# Fitting a Minibinder to Pyrrolidone-Carboxylate Peptidase

The surface covered by this binder is a patch of β-strands and loops on pyrrolidone-carboxylate peptidase from Streptococcus pyogenes. Like many protein surfaces, it mixes nonpolar, polar and charged groups.

Target sequence: MKILVTGFDPFGGEAINPALEAIKKLPATIHGAEIKYIEVPTVFQKSADVLQQHIESFQPDAVLCIGQAGGRTGLTPERVAINQDDARIPDNEGNQPIDTPIRADGKAAYFSTLPIKAMVAAIHQAGLPASVSNTAGTFVCNHLMYQALYLVDKYCPNAKAGFMHIPFMMEQVVDKPNTAAMNLDDITRGIEAAIFAIVDFKDRSDLKRVGGATH

Starting binder sequence: QYTVEELEALLRAVEDEYSRPRSRIDEYNSDDENYYNAAEDLRDLAKLIRILREMLREARRQQ

The two are predicted to dock like this:
Amino acid sequence: MKILVTGFDPFGGEAINPALEAIKKLPATIHGAEIKYIEVPTVFQKSADVLQQHIESFQPDAVLCIGQAGGRTGLTPERVAINQDDARIPDNEGNQPIDTPIRADGKAAYFSTLPIKAMVAAIHQAGLPASVSNTAGTFVCNHLMYQALYLVDKYCPNAKAGFMHIPFMMEQVVDKPNTAAMNLDDITRGIEAAIFAIVDFKDRSDLKRVGGATH
Amino acid sequence: QYTVEELEALLRAVEDEYSRPRSRIDEYNSDDENYYNAAEDLRDLAKLIRILREMLREARRQQ
């Protein structure tokens, strides 16, 4: 089994991005699956262009995109991506699309095809906080999730794809009062647990349980 | 493709989640990062609800 994992470059004046820092610490093999880790730019469309190149060349069985969401207290697999860019702030190249479709020929929304409830359960078994999120946003994270699902549907139709948000790492919040964070090693362990669940549920339907906590 | 039943269940879950952030936003100071995060969540949930309602209307027309 081949799994493509993405992390964003630093954004918003931050020196680091915990998604990228965490995936650098992951082993090349998890639960018998070959793991390829790539960095993507925090840039509308360019992030998807890089992802497409690697989907086509690597032909993954699963794609897990990872990004930071400040203010979250745990790891949050995303249920859905909507076909809308609506950026409150510019990306790393100054793009700020407002109410703009991501793919004119794409569906209004794509739901994750990853086993998001099994991923949450695996993270909980590792002793870490997690829940399913319904709010990937309308910035580059939602954009990349939508594009990943669009691209696998088009170029790698047997592949599963989705997105998981992670909180700030501790180093980012040392001087930010009232700001949630997780230790980077714990974030990394949570990502490993999520990937383990993706492998376990390759040929299985996802768990049927009530969604995770909100907030 | 999602069935009418699947879309109805998802819409109920997302509408319930929308009510929780909306009821809590009044508890935060407007300069607090929690206030801004909750406000963004509400906006994004509202967009998702609109999309789910449209998908549901289309699914019902095809039955």

The binder is a helical miniprotein of 63 residues, so every residue numbered 70 or higher here belongs to the target, and all others belong to the binder. All structures and binding outcomes are computed predictions, with no affinity measurements behind them.

Each candidate is made from, and compared with, the best design so far, called the parent sequence. The starting design has no reliably modelled position on the target.

## The loop after helix 1 and the face of helix 3

The first candidate carries Pro21His in a binder loop, where no contacts can be assigned to the proline. With this mutation, the predicted hold of the binder on the target is essentially unchanged. The binder still cannot be placed with confidence, so there is no structural explanation to offer. Pro21 stays.

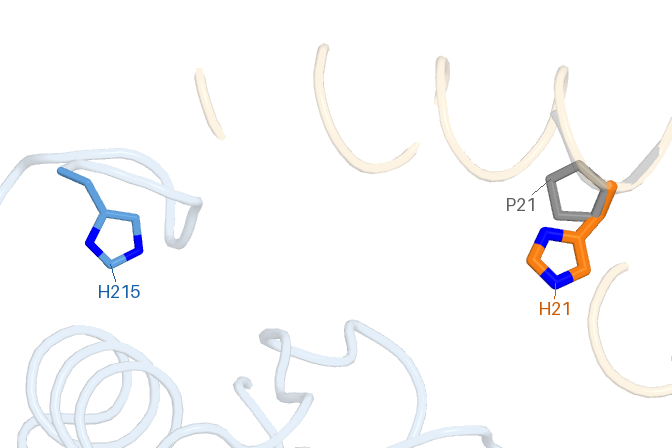
Pro21His is shown with target His215, with the old side chain in gray, the new one in orange and the target residue in blue. Here and below, any dashes link polar atoms that lie close in one sampled model; the text counts only contacts that most of the models share.

Asp44His replaces an acidic residue in helix 3, again with no assignable contacts. The predicted outcome is a more stable complex, and this candidate becomes the parent sequence. The binder now adopts a defined position, in which His44 rests against target Ile82, Thr135, Ala136 and Gly137 and forms hydrogen bonds to the backbone of Asn134 and Gly137. A carboxylate is costly to bury and cannot donate hydrogen bonds, so a largely neutral side chain with a donor probably suits this loop better.

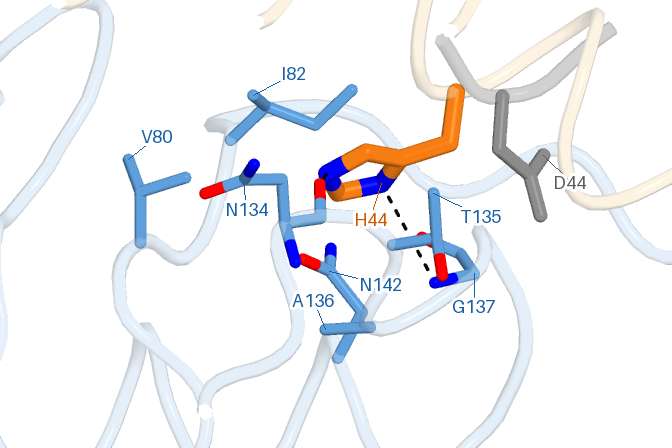
Asp44His is shown with target Val80, Ile82, Asn134 through Gly137, and Asn142.

Asn37Phe/Leu48Thr alters two positions in helix 3. In the parent sequence, Asn37 forms a hydrogen bond to the backbone of target Gly70, and Leu48 lies against Val80. Set against that parent, the variant is superior in predicted binding, and both mutations are carried forward. Phe37 covers Gly70, Gly71 and Phe168, while Thr48 meets Ile82.

Elsewhere, binder Tyr2 and Leu7 engage Phe111 and Glu17 reaches Asn134, although Tyr36, Glu40 and His44 each lose a contact. Glycines leave the backbone accessible to a flat ring, which makes Phe37 a plausible contributor, but the two mutations cannot be credited separately.

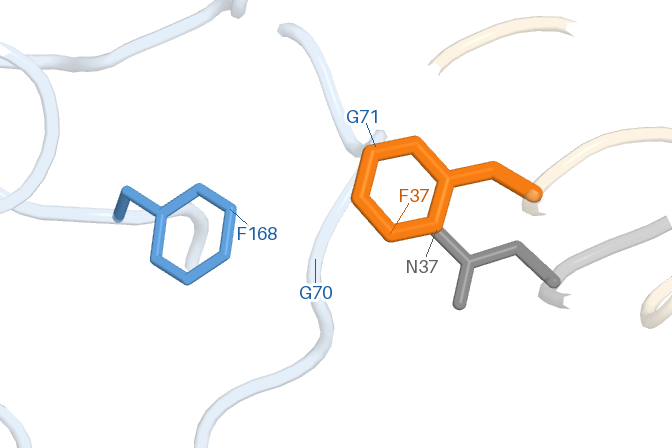
Asn37Phe is shown with target Gly70, Gly71 and Phe168.

Further along helix 3, the binder is changed by Ile51Thr, at a residue that contacts target Ile82 and Ala108. What follows for computed binding is no net effect, and Ile51 is retained. Threonine reaches the same two residues, which suggests that a smaller, more polar side chain can supply adequate packing here.

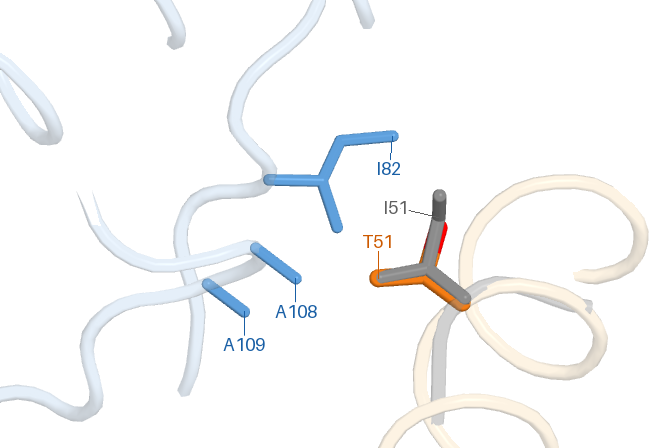
Ile51Thr is shown with target Ile82, Ala108 and Ala109.

Arg43Gln replaces a helix 3 arginine that forms a salt bridge with target Asp86 and leans on Arg88. Predicted binding under this mutation is preserved, and the parent sequence stands. Gln43 has no persistent partner on the target. The salt bridge may be worth little because water competes for it, or because the nearby positive charge of Arg88 offsets it.

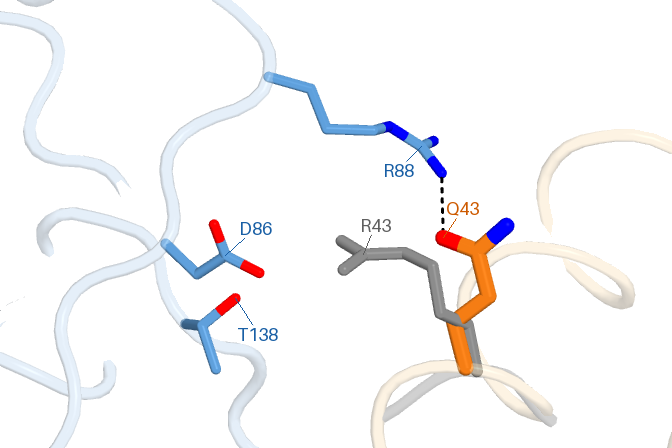
Arg43Gln is shown with target Asp86, Arg88 and Thr138.

## The amino terminus and the strand bearing Phe111

Tyr2Arg changes a residue in the binder's opening loop that both lies against target Phe111 and forms a hydrogen bond to its backbone. With this mutation, the modelled hold on the target loosens, so Tyr2 stays. Arg2 still touches Phe111 but lacks the hydrogen bond. Binder Leu7 also leaves Phe111, and Met55 shifts onto it from Ala108 and Ala109. The loss may reflect this combined rearrangement more than any single contact.

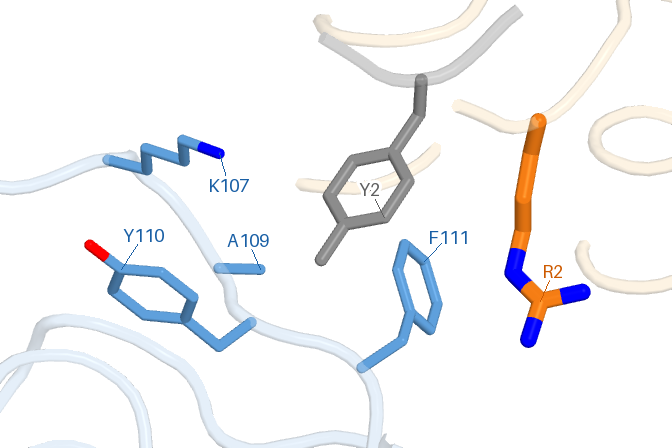
Tyr2Arg is shown with target Lys107, Ala109, Tyr110 and Phe111.

Tyr2Leu/Glu17Thr replaces the same tyrosine along with a helix 1 glutamate that contacts target Asn134 and forms a hydrogen bond to it. The predicted outcome is a severely destabilized complex, and the pair is discarded. The binder no longer has a dependable position on the target. Disturbing two separate attachment points at once may be the cause, but the share of each mutation is unknown.

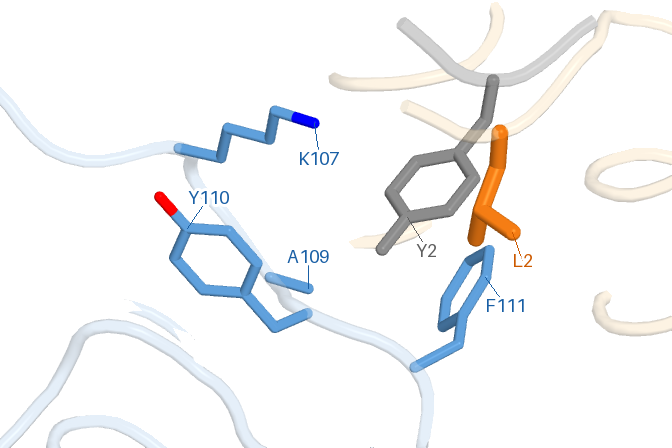
Tyr2Leu is shown with target Lys107, Ala109, Tyr110 and Phe111, with the variant laid onto the earlier design's pose.

Gln1Glu places a negative charge at the first binder residue, where glutamine only grazes target Lys107. Compared with the parent sequence, the variant is inferior in predicted binding and is dropped. Although an ion pair with the lysine might seem likely, Glu1 makes no lasting contact, and binder Glu17 loses its packing against Asn134. The local contacts do not readily explain the result.

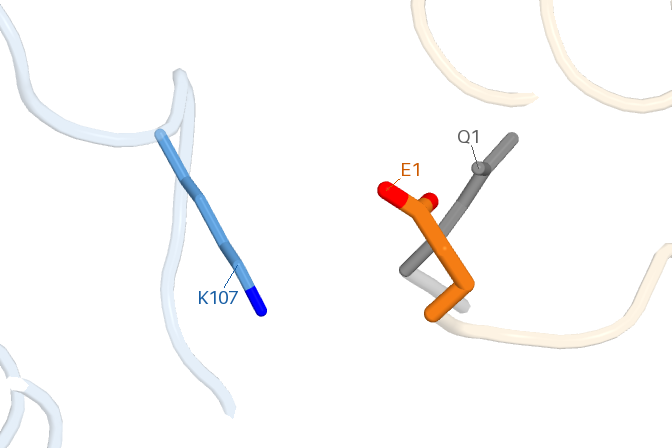
Gln1Glu is shown with target Lys107.

In helix 1, the binder is changed by Leu10Gly, which removes a side chain lying against target Arg79 and Phe111. What follows is an enhancement of predicted binding, and Gly10 enters the parent sequence. The glycine only brushes Phe111, but binder Ala13 now meets Arg79 and His44 gains packing against Ile82 and Thr135, while Glu17 loses packing against Asn134. Glycine usually costs helix stability, so one interpretation is that removing bulk compensates by letting the helices settle more favorably on the target.

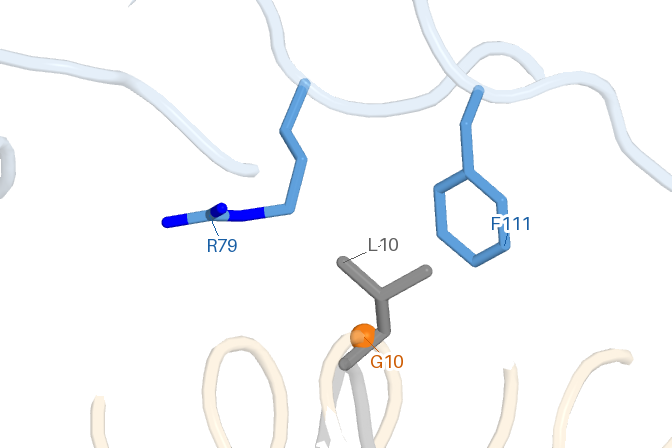
Leu10Gly is shown with target Arg79 and Phe111.

Tyr2Phe/Arg20Glu alters two binder loops. Tyr2 now contacts target Tyr110 and Phe111 and keeps its hydrogen bond, while Arg20 rests on Ala213 and bonds to its backbone. Computed binding under the pair is impaired, and neither mutation is kept. Phe2 lies against Lys107, Tyr110 and Phe111 without the hydrogen bond, and Glu20 finds no stable partner. Either change could account for the decline.

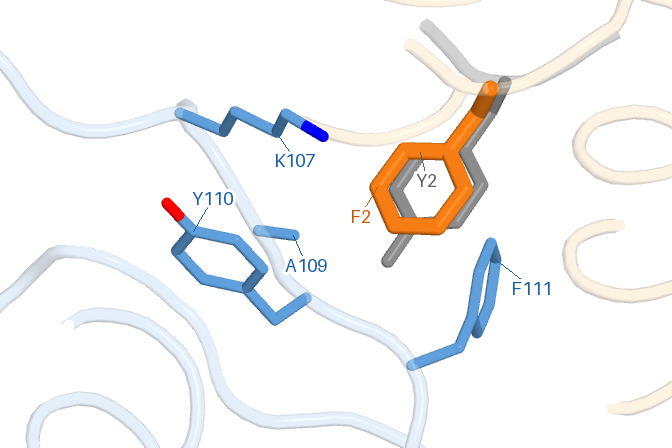
Tyr2Phe, from the double mutant, is shown with target Lys107, Ala109, Tyr110 and Phe111.

Tyr2Ile/Ile51Gln replaces that tyrosine together with the isoleucine that contacts target Ile82 and Ala108. With these mutations, the predicted hold is about the same, and the parent sequence is retained. Ile2 touches only Phe111, and Gln51 keeps both of the isoleucine's partners. Binder His44 gains Thr138 but loses Ile82 and a backbone hydrogen bond, and Asp41 leaves Thr135. The tyrosine's hydrogen bond thus appears dispensable in this combination, although the contacts do not reveal what compensates.

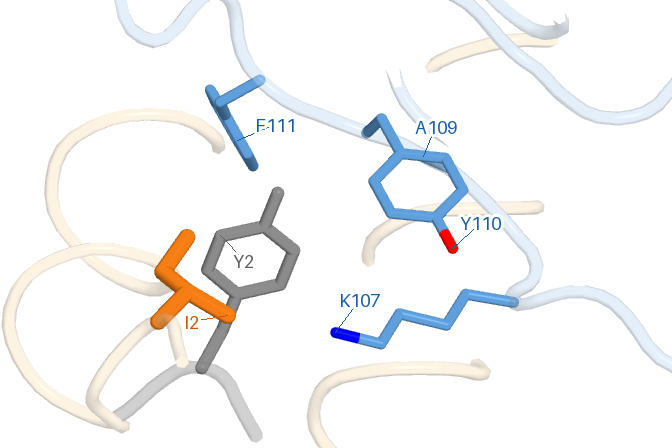
Tyr2Ile is shown with target Lys107, Ala109, Tyr110 and Phe111.

## The Asn134–Thr138 loop and the surrounding surface

His44Gln/Thr48Val changes neighboring turns of helix 3. His44 contacts target Ile82, Thr135 and Gly137 and bonds to the backbone of Ala136 and Gly137, while Thr48 touches Ile82. The computed outcome is a stabilized complex, and both mutations join the parent sequence.

Gln44 lies against Thr135 and Gly137 and forms a hydrogen bond to Thr138, and Val48 meets Thr135. Binder Asp41 loses its contact with Thr135, and Lys47 its salt bridge to Asp99. Valine resembles threonine in shape but has no hydroxyl to bury, and glutamine offers flexible hydrogen bonding, so together they may fit the loop better.

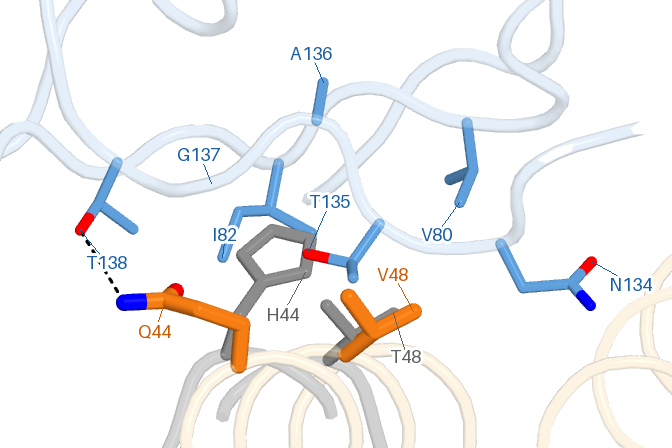
His44Gln/Thr48Val is shown with target Val80, Ile82 and Asn134 through Thr138.

Tyr2Phe is now made alone, at a tyrosine that contacts target Lys107, Tyr110 and Phe111 and bonds to the Phe111 backbone. Set against the parent sequence, the variant is inferior in modelled binding, and Tyr2 remains. Phenylalanine keeps all three packing partners and loses only the hydrogen bond. This isolates the hydroxyl and suggests that its bond helps when an aromatic ring occupies the site, even though Tyr2Ile/Ile51Gln manages without it.

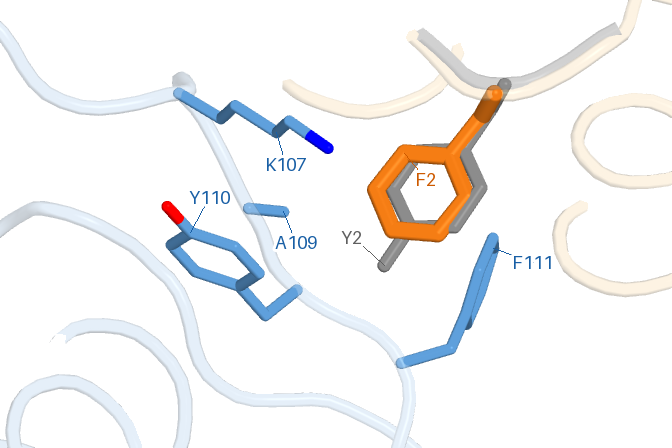
Tyr2Phe is shown with target Lys107, Ala109, Tyr110 and Phe111.

The binder is next changed by Val14Thr, at a helix 1 residue resting against target Asn134. No net effect on predicted binding follows, and Val14 stays. Thr14 keeps the contact, while the backbone of binder Ala13 gains a hydrogen bond to Asn134 and Glu17 gains one to that residue's backbone. These bonds may merely replace ones otherwise made with water.

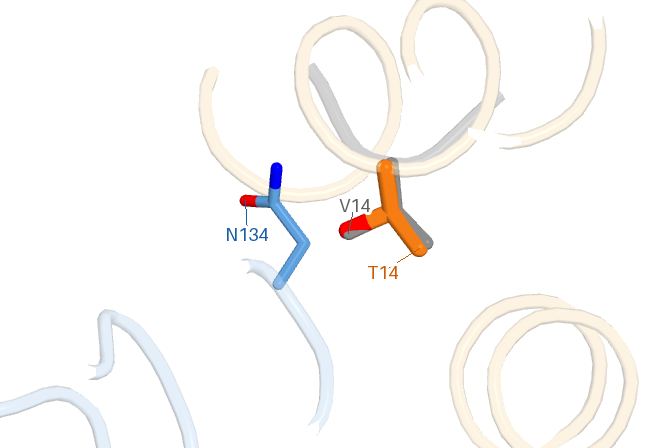
Val14Thr is shown with target Asn134.

Arg12Gln/Gln44His replaces a helix 1 arginine that has no regular target contact and restores histidine where Gln44 meets Thr135, Gly137 and Thr138. Binding under these mutations is predicted to be preserved, and the parent sequence stands. Gln12 likewise has no partner, and His44 touches Thr135 and Gly137 without bonding to Thr138. Binder Lys47 regains Asp99 as Val48 loses Thr135. Histidine and glutamine therefore seem comparable at position 44, which hints at a role for Val48 in the earlier gain, although Arg12Gln prevents a clean comparison.

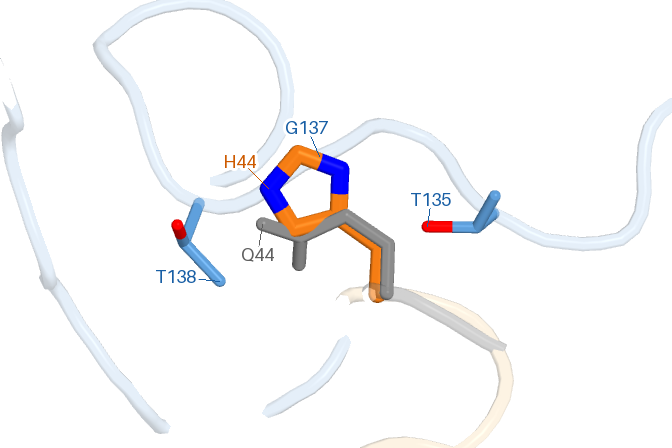
Gln44His is shown with target Thr135 and Gly137.

Ala13Met lengthens a helix 1 side chain that contacts target Arg79. With this mutation, the expected hold on the target is effectively unchanged, and Ala13 is kept. Methionine meets the same arginine and gains no other partner, so the extra length is apparently accommodated without being useful.

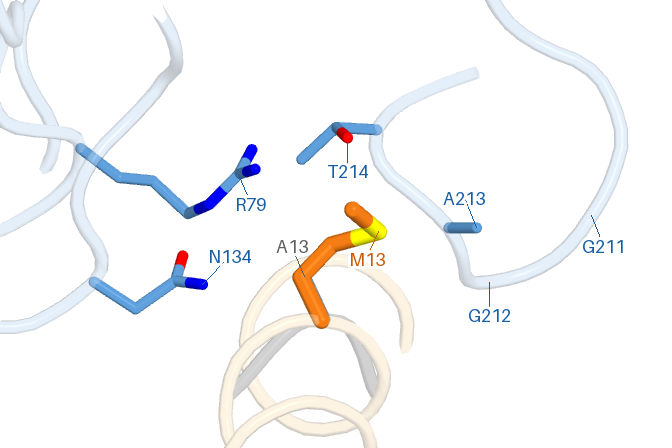
Ala13Met is shown with target Arg79, Asn134 and Gly211 through Thr214.

Tyr36Met replaces a helix 3 ring that only skims target Arg88. The predicted outcome leaves the complex about as stable as before, and Tyr36 stays. Met36 makes no sustained contact, consistent with a position at the margin of the interface.

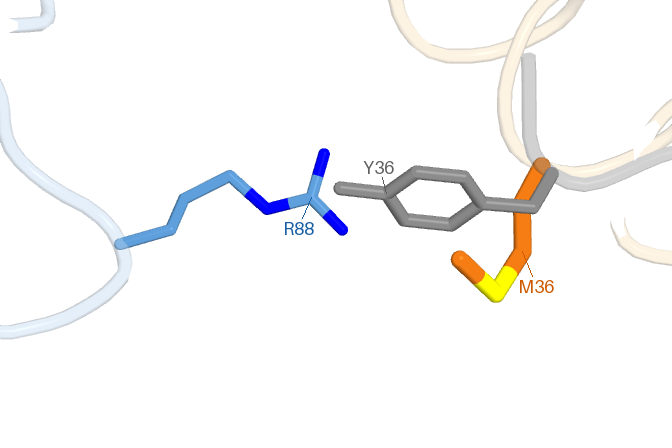
Tyr36Met is shown with target Arg88.

## The assembled interface

The best design is the parent sequence established by His44Gln/Thr48Val, which differs from the start by Leu10Gly/Asn37Phe/Asp44Gln/Leu48Val. Its predicted binding is far better than that of the starting design, and its interface is modelled with confidence.

Final binder sequence: QYTVEELEAGLRAVEDEYSRPRSRIDEYNSDDENYYFAAEDLRQLAKVIRILREMLREARRQQ

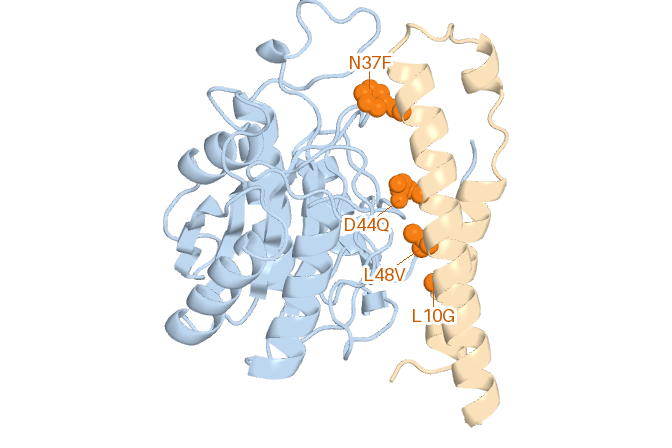
The final complex is shown with the target in pale blue, the binder in pale orange and the side chains that differ from the start as orange spheres.

The predictions favor a binder that lays helix 3 along the target's Asn134–Thr138 loop. Position 44 suits a neutral hydrogen-bonding side chain, glutamine or histidine, with nonpolar Leu45 and Val48 beside it on Thr135. An aromatic ring at position 37 covers Gly70, Gly71 and Phe168, although both Phe37 and Val48 are supported only as members of pairs.

At target Phe111, the predictions favor tyrosine at binder position 2, accompanied by Leu7 and Leu52, and glycine over leucine at position 10. Binder Glu17 forms a hydrogen bond to Asn134, while Glu40 and Lys47 pair with Arg88 and Asp86, two salt bridges whose value is untested. Positions 12, 13, 14, 36, 43 and 51 tolerate the substitutions tried without benefiting from them.

The predictions argue against aspartate at position 44, glutamate at position 1, arginine or phenylalanine at position 2 and, most strongly, the combination Tyr2Leu/Glu17Thr, which alters the attachments to Phe111 and Asn134 together.